The target is the antitoxin component of a toxin-antitoxin system from Parabacteroides.

Target sequence: MQFIFKDQITDKLLFVIQRFELALKRTSDVADCDDLLRTPEGVDLFDATCMRIQTIGETLKQIDTETKEKLLVYYPGIPWRKIFAMRNIISHEYLSVDPEIITDIVKHNLSPLLVVLYRIQDDLNAGKHDAIFG

Starting minibinder sequence: SNVEYLGEVDELTPEEPEELFKQVAKSPYMKEFAKLMIEFQETFNISIYDKAMAVADSMTELQKIVLYGKLRAIHDDEDFTFEDFLELLEAQ

Every structure and binding outcome here is a prediction from modeling, not a measurement.

## Trial 1: Phe44Ile

Phe44Ile, in a binder loop, ranks far lower than the starting design, which remains the parent sequence (the best design so far). The phenylalanine ring rests against target Pro79 and Pro112, whereas the isoleucine variant cannot be placed reliably on the target. Its β-branched shape may fit poorly here, but there are no dependable new contacts to test that inference.

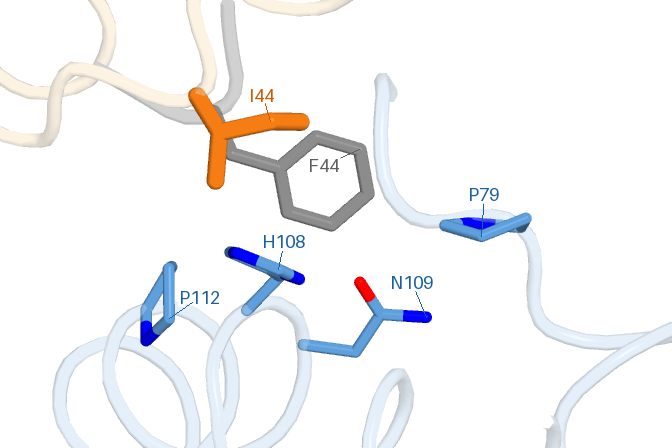
Phe44Ile with target Pro79, His108, Asn109 and Pro112; the old side chain is gray, the new one orange and the target residues blue. Each close-up shows one of several predicted models, with close polar atoms joined by dashes; the text counts only contacts that most of the models share.

## Trial 2: Asp76Leu

Asp76Leu, in binder helix 5, is computed to be favorable and enters the parent sequence. Aspartate only grazes target Glu69 and Arg81, while leucine settles against Glu69. The gain plausibly comes from removing a negative charge near that glutamate and offering a nonpolar surface to its methylene groups.

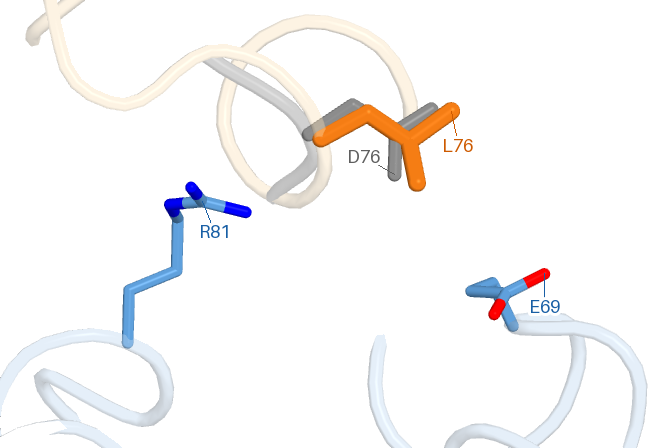
Asp76Leu with target Glu69 and Arg81.

## Trial 3: Glu11Gln

Glu11Gln, in binder helix 1, is expected to reduce affinity greatly and is discarded. The replacement removes a charge with little change in size. Neither side chain has a persistent contact with the target, so the contacts do not explain the loss.

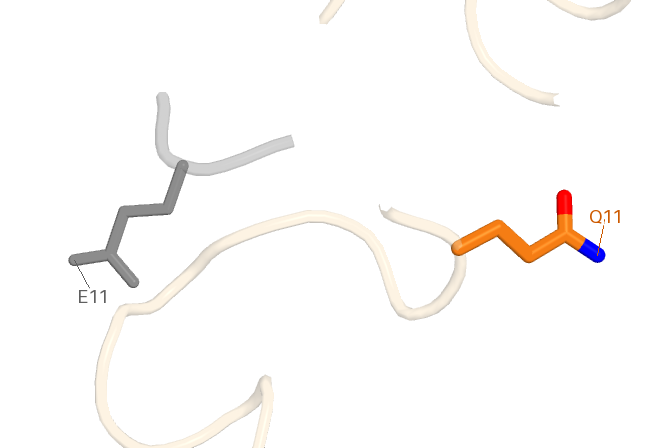
Glu11Gln, with the old binder overlaid on the new pose and no target residue near enough to draw.

## Trial 4: Gln41Tyr

In binder helix 3, Gln41Tyr is computed to be strongly unfavorable. Tyrosine keeps the hydrogen bond to the backbone of target Gly77, but leans on target Pro112 instead of Gly77, and the binder shifts. Binder Met37 slides from target Pro76 to Gly77, while binder Phe40 leaves target Gly77 and Ile78 for Pro112 and Val116. The ring appears too bulky for the original arrangement.

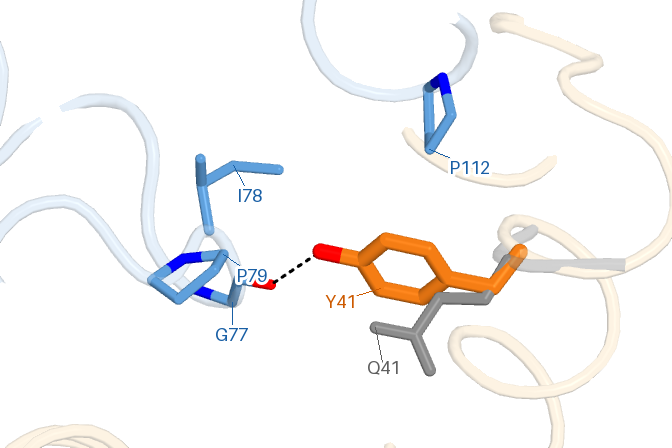
Gln41Tyr with target Gly77, Ile78, Pro79 and Pro112, the old binder overlaid on the new pose.

## Trial 5: Gln41Asn

Gln41Asn ranks far below the parent sequence, so glutamine stays. Asparagine has the same amide on a chain one methylene shorter, and it only brushes target Gly77, without the backbone hydrogen bond. Together with the tyrosine result, this suggests that the position needs both reach and a slender shape.

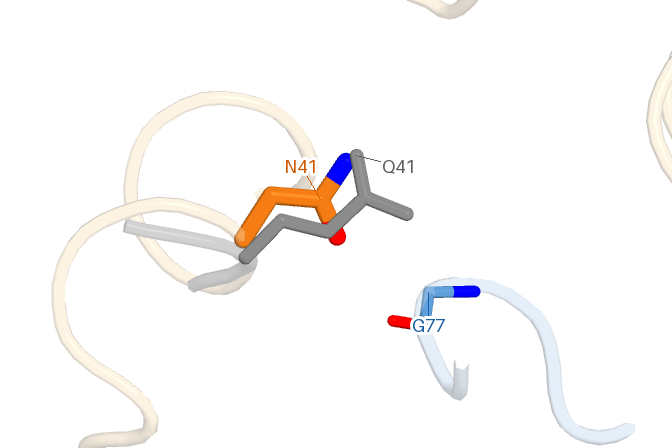
Gln41Asn with target Gly77.

## Trial 6: Glu4Asp/Thr60Asn

Glu4Asp/Thr60Asn is expected to enhance affinity, and both loop replacements join Asp76Leu in the parent sequence. Binder Glu4 has no stable partner, but the shorter Asp4 lies against target Ala131. Nearby, binder Val3 now meets target Lys128, with a hydrogen bond between their backbones, and binder Tyr5 gains a backbone hydrogen bond to target Tyr74. Binder Arg72 gives up its bond to the backbone of target Glu69.

Position 60 makes no lasting contact in either form. Closer engagement of the binder's N-terminus is thus a plausible explanation, although neither replacement can be credited alone.

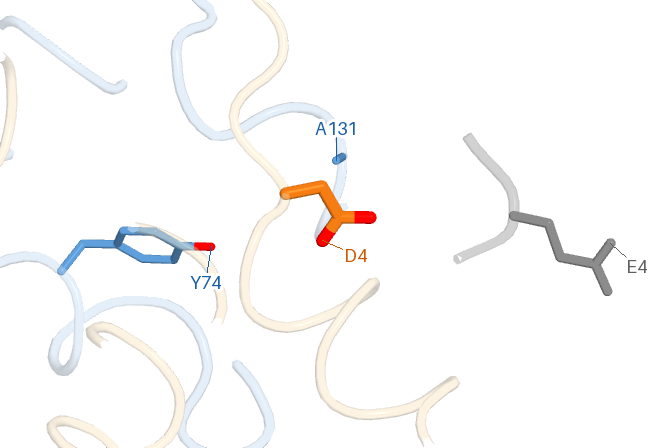
Glu4Asp with target Tyr74 and Ala131, the old binder overlaid on the new pose.

## Trial 7: Glu78Pro/Asp84Ser

Glu78Pro/Asp84Ser is computed to be about neutral and is not adopted. In its binder loop, Glu78 forms a salt bridge with target Arg81, which proline scarcely reaches. Position 84, in helix 6, has no regular target contact before or after. The salt bridge may be dispensable, unless another effect of the pair offsets its loss.

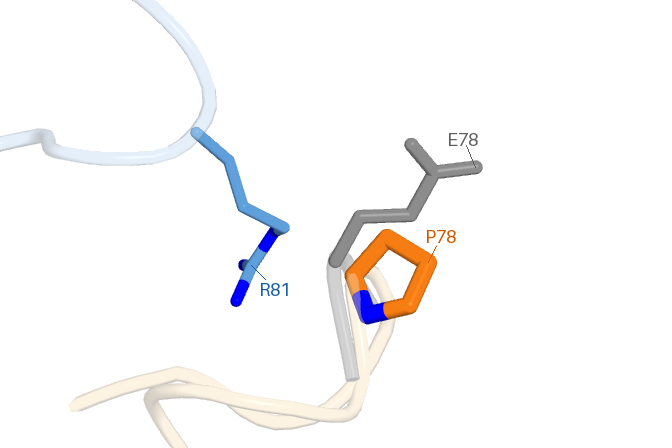
Glu78Pro with target Arg81.

## Trial 8: Leu71Trp

A large reduction in affinity is expected from Leu71Trp, in binder helix 5. Leucine sits against target Pro76, and tryptophan extends this contact to target Tyr74. Binder Tyr49 and Phe82 also gain interactions with Pro76, but binder Val3 and Asp4 release target Lys128 and Ala131. The large indole may be accommodated only at the expense of the N-terminal contacts.

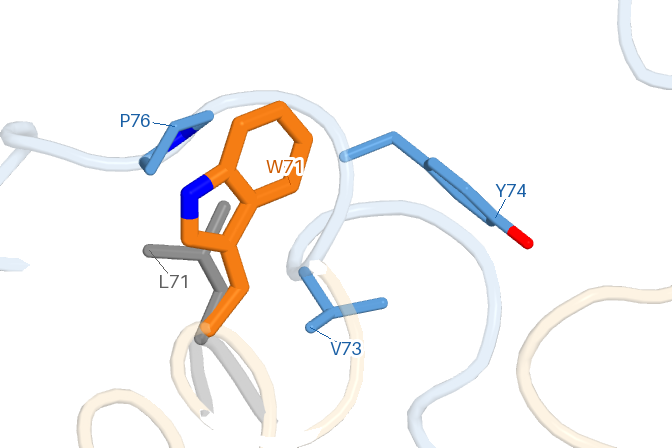
Leu71Trp with target Val73, Tyr74 and Pro76.

## Trial 9: Asn45Asp

Asn45Asp ranks about level with the parent sequence, which is retained. Neither residue at this binder loop position engages the target consistently, so the added negative charge seems to matter little.

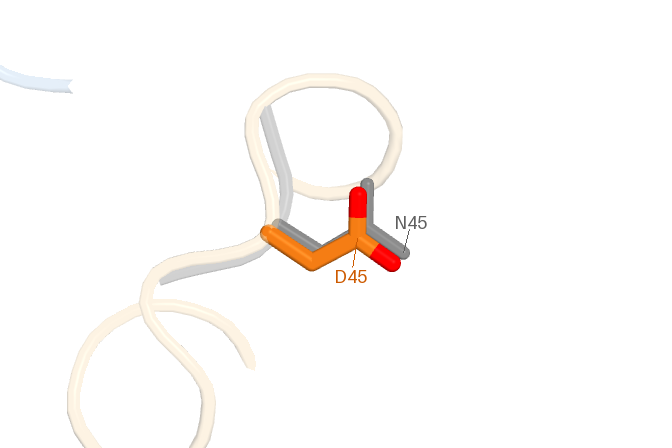
Asn45Asp, with no target residue near enough to draw.

## Trial 10: Phe44Tyr/Tyr68Val

Phe44Tyr/Tyr68Val is computed to be unfavorable. With its added hydroxyl, binder residue 44 keeps target Pro112 but loses Pro79. In helix 5, the smaller Val68 still touches target Tyr74. Binder Phe82 gains target Pro76, while binder Val3 and Asp4 lose target Lys128 and Ala131. Either the extra polarity at 44 or the lost ring at 68 could be responsible.

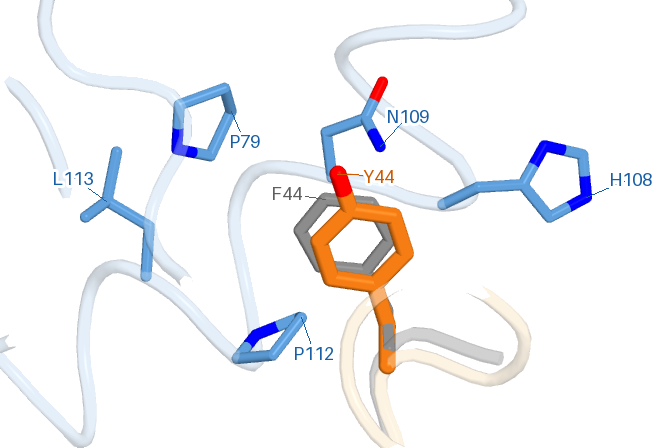
Phe44Tyr with target Pro79, His108, Asn109, Pro112 and Leu113.

## Trial 11: Glu8Leu/Ala34Val

Glu8Leu/Ala34Val leaves predicted affinity essentially unchanged and is not kept. These positions, in binder helices 1 and 3, lack sustained target contacts in both designs. Binder Val3 loses its contact and hydrogen bond with target Lys128, while binder Asn2 moves against that lysine, perhaps compensating.

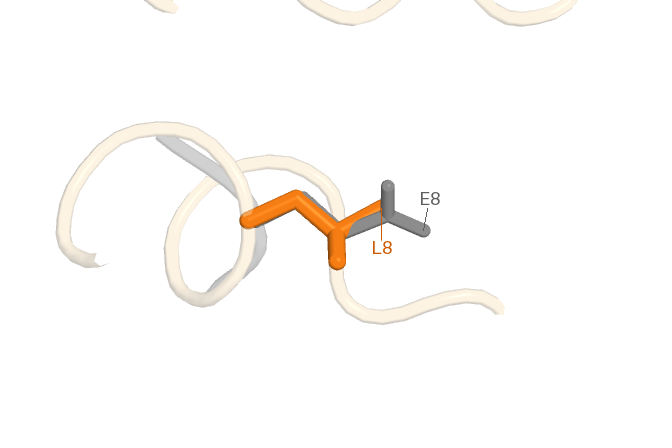
Glu8Leu, with no target residue close enough to show.

## Trial 12: Met37Ile

Met37Ile, in binder helix 3, ranks about the same, so methionine remains. Methionine contacts target Pro76, and isoleucine covers both Pro76 and Gly77. Binder Phe33, Tyr49 and His75 also pick up target Pro76, Ile78 and Glu69, respectively. The site apparently accepts another aliphatic shape, but the extra contacts bring no computed benefit.

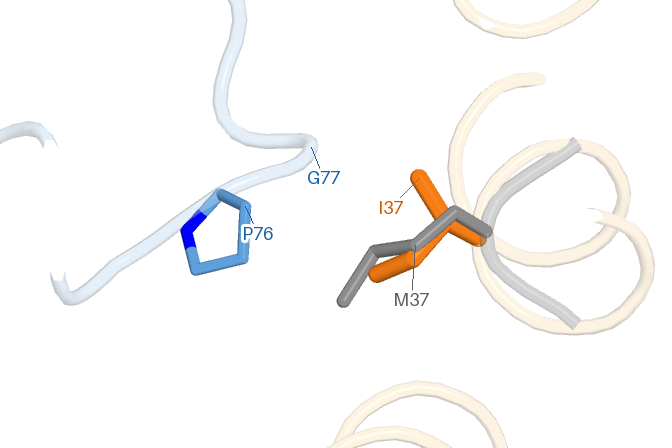
Met37Ile with target Pro76 and Gly77.

## Trial 13: Phe44Leu/Glu78Asp

No appreciable change in affinity is expected from Phe44Leu/Glu78Asp, and the parent sequence stands. Binder Leu44 trades target Pro79 and Pro112 for Asn109, while binder Asp78 lies against target Arg81 and preserves the salt bridge. In this pairing, at least, position 44 need not be aromatic. The contrast with isoleucine suggests that the point of branching matters.

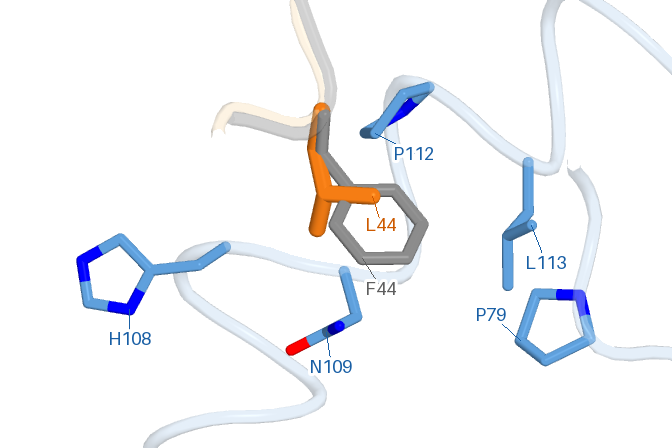
Phe44Leu with target Pro79, His108, Asn109, Pro112 and Leu113.

## Trial 14: Asp50Leu

Asp50Leu, in binder helix 4, ranks lower than the parent sequence. Aspartate forms a salt bridge with target Arg119, whereas leucine makes only glancing contact. Binder Tyr49 and Met53 gain interactions, but binder Val3 loses target Lys128, and binder Leu6 loses its backbone hydrogen bond to target Tyr74. Unlike the aspartate replaced in trial 2, this one has a well-placed partner of opposite charge, which probably accounts for the different outcome.

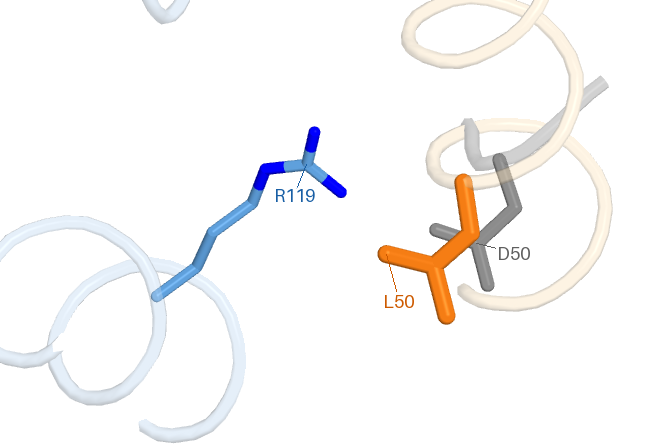
Asp50Leu with target Arg119.

## Trial 15: Met53Trp

Met53Trp, also in helix 4, is expected to reduce affinity. Both side chains rest on target Pro76. Binder Tyr49 gains interactions with that proline and binder His75 reaches target Leu72, but binder Val3 and Tyr5 lose their backbone hydrogen bonds to target Lys128 and Tyr74. As at position 71, added bulk over Pro76 may unsettle the N-terminal segment.

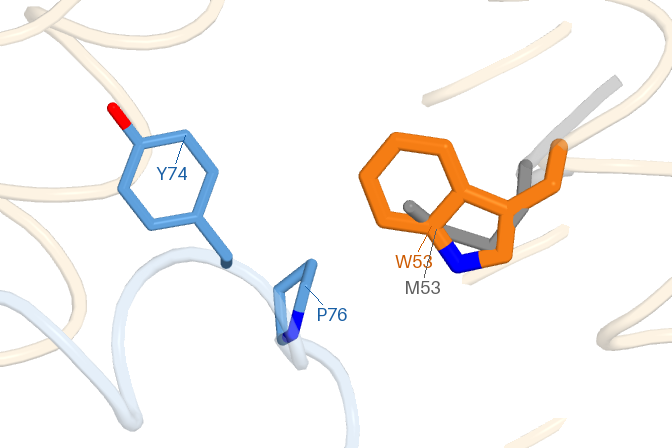
Met53Trp with target Tyr74 and Pro76.

## Trial 16: His75Asp/Glu78Tyr

His75Asp/Glu78Tyr is computed to be highly unfavorable. His75, in binder helix 5, hydrogen-bonds to target Asp64 and nestles against it, Val73 and Trp80. Aspartate instead contacts target Pro79 and Arg81 and bonds to the backbone of Trp80 and Arg81. Binder Tyr78 lies against target Lys82, and the Arg81 salt bridge is gone.

The binder shifts, losing its Val3 and Asp4 contacts. Repulsion between the new aspartate and target Asp64 is a reasonable inference, but the two replacements are not tested separately.

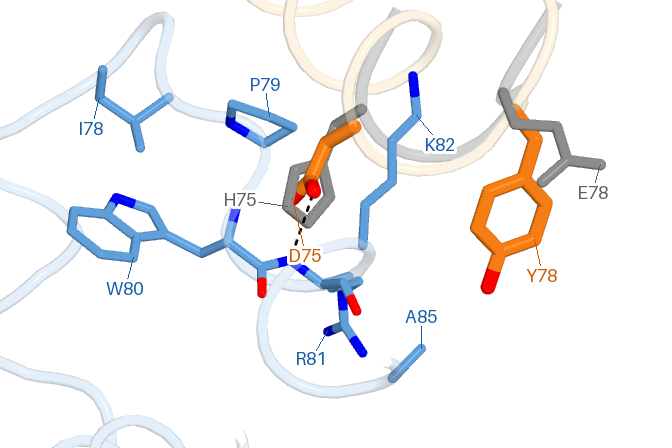
His75Asp/Glu78Tyr with target Ile78, Pro79, Trp80, Arg81, Lys82 and Ala85, the old binder overlaid on the new pose.

## Trial 17: Leu6Phe/Met37Leu

The pair Leu6Phe/Met37Leu ranks lower. Leu6, in binder helix 1, fits against target Lys70, Val73 and Tyr74 and makes a backbone hydrogen bond to Tyr74. Phenylalanine holds none of these contacts, and binder Val3 loses target Lys128. Binder Leu37 covers target Pro76 and Gly77, as the tolerated isoleucine does. This points toward a poor fit of the ring at position 6, without isolating it.

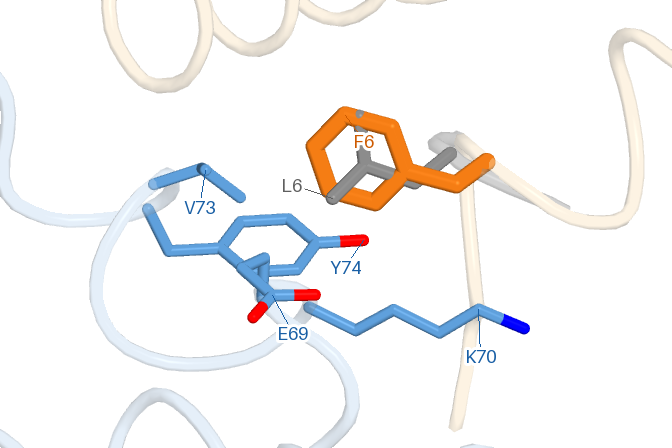
Leu6Phe with target Glu69, Lys70, Val73 and Tyr74.

## Trial 18: Arg72Phe

Reduced affinity is expected for Arg72Phe, in binder helix 5. Phenylalanine retains arginine's contact with target Val73 and, along with binder His75, gains target Glu69. Binder Leu6, however, loses Val73. The ring may crowd this shared surface, and the positive charge may be missed near the acidic Glu69.

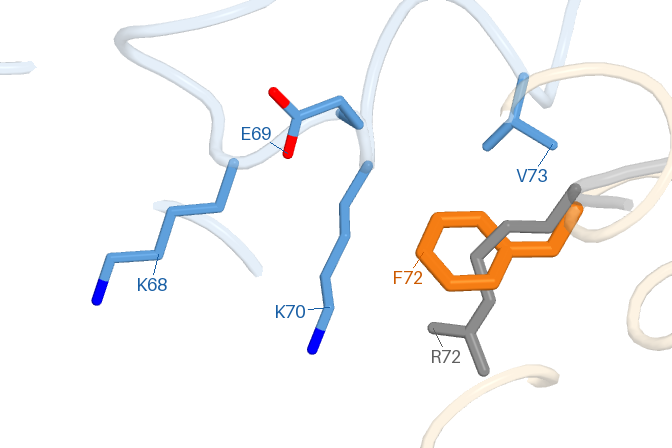
Arg72Phe with target Lys68, Glu69, Lys70 and Val73.

## What the predictions favor

The best design is Glu4Asp/Thr60Asn/Asp76Leu, reached in trial 6. It ranks far higher than the starting design, and its interface is modeled with confidence.

Final sequence: SNVDYLGEVDELTPEEPEELFKQVAKSPYMKEFAKLMIEFQETFNISIYDKAMAVADSMNELQKIVLYGKLRAIHLDEDFTFEDFLELLEAQ

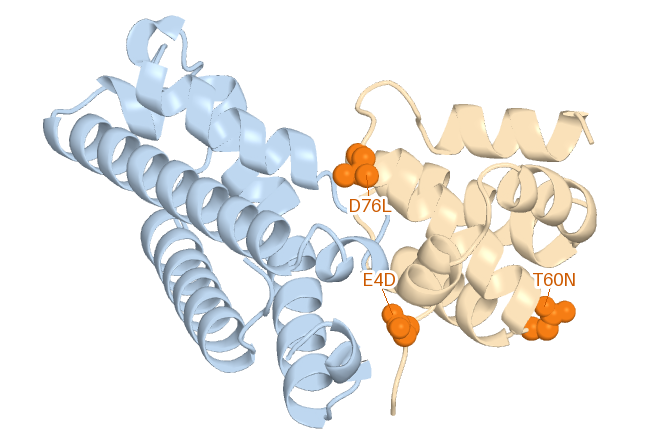
The final complex, with the target pale blue, the binder pale orange and the side chains that differ from the start as orange spheres.

The predictions favor a closely fitted nonpolar surface around the target loop from Pro76 to Pro79, supplied by binder Met37, Phe40, Phe44, Met53, Leu71 and Phe82. Position 37 tolerates isoleucine, and position 44 tolerates leucine when paired with Glu78Asp. Within this surface, glutamine is preferred at 41 for reaching the backbone of target Gly77.

Around that center, the favored binder places Ile46 and Tyr49 on target Val115 and Val116, an acid at 50 opposite target Arg119, histidine at 75 beside target Asp64, and leucine at 76 against target Glu69. The salt bridge from position 78 seems less important. Binder residues 3 to 6 lie along target Tyr74, Lys128 and Ala131, and many lower-ranking variants loosen this segment, even through distant replacements.

The predictions argue against tryptophan at binder positions 53 and 71, isoleucine at 44, tyrosine or asparagine at 41, leucine at 50 and phenylalanine at 72. They also disfavor glutamine at 11, for reasons the contacts do not reveal. Overall, they favor side chains whose size and charge preserve the existing fit over bulkier ones that add local contacts while displacing others.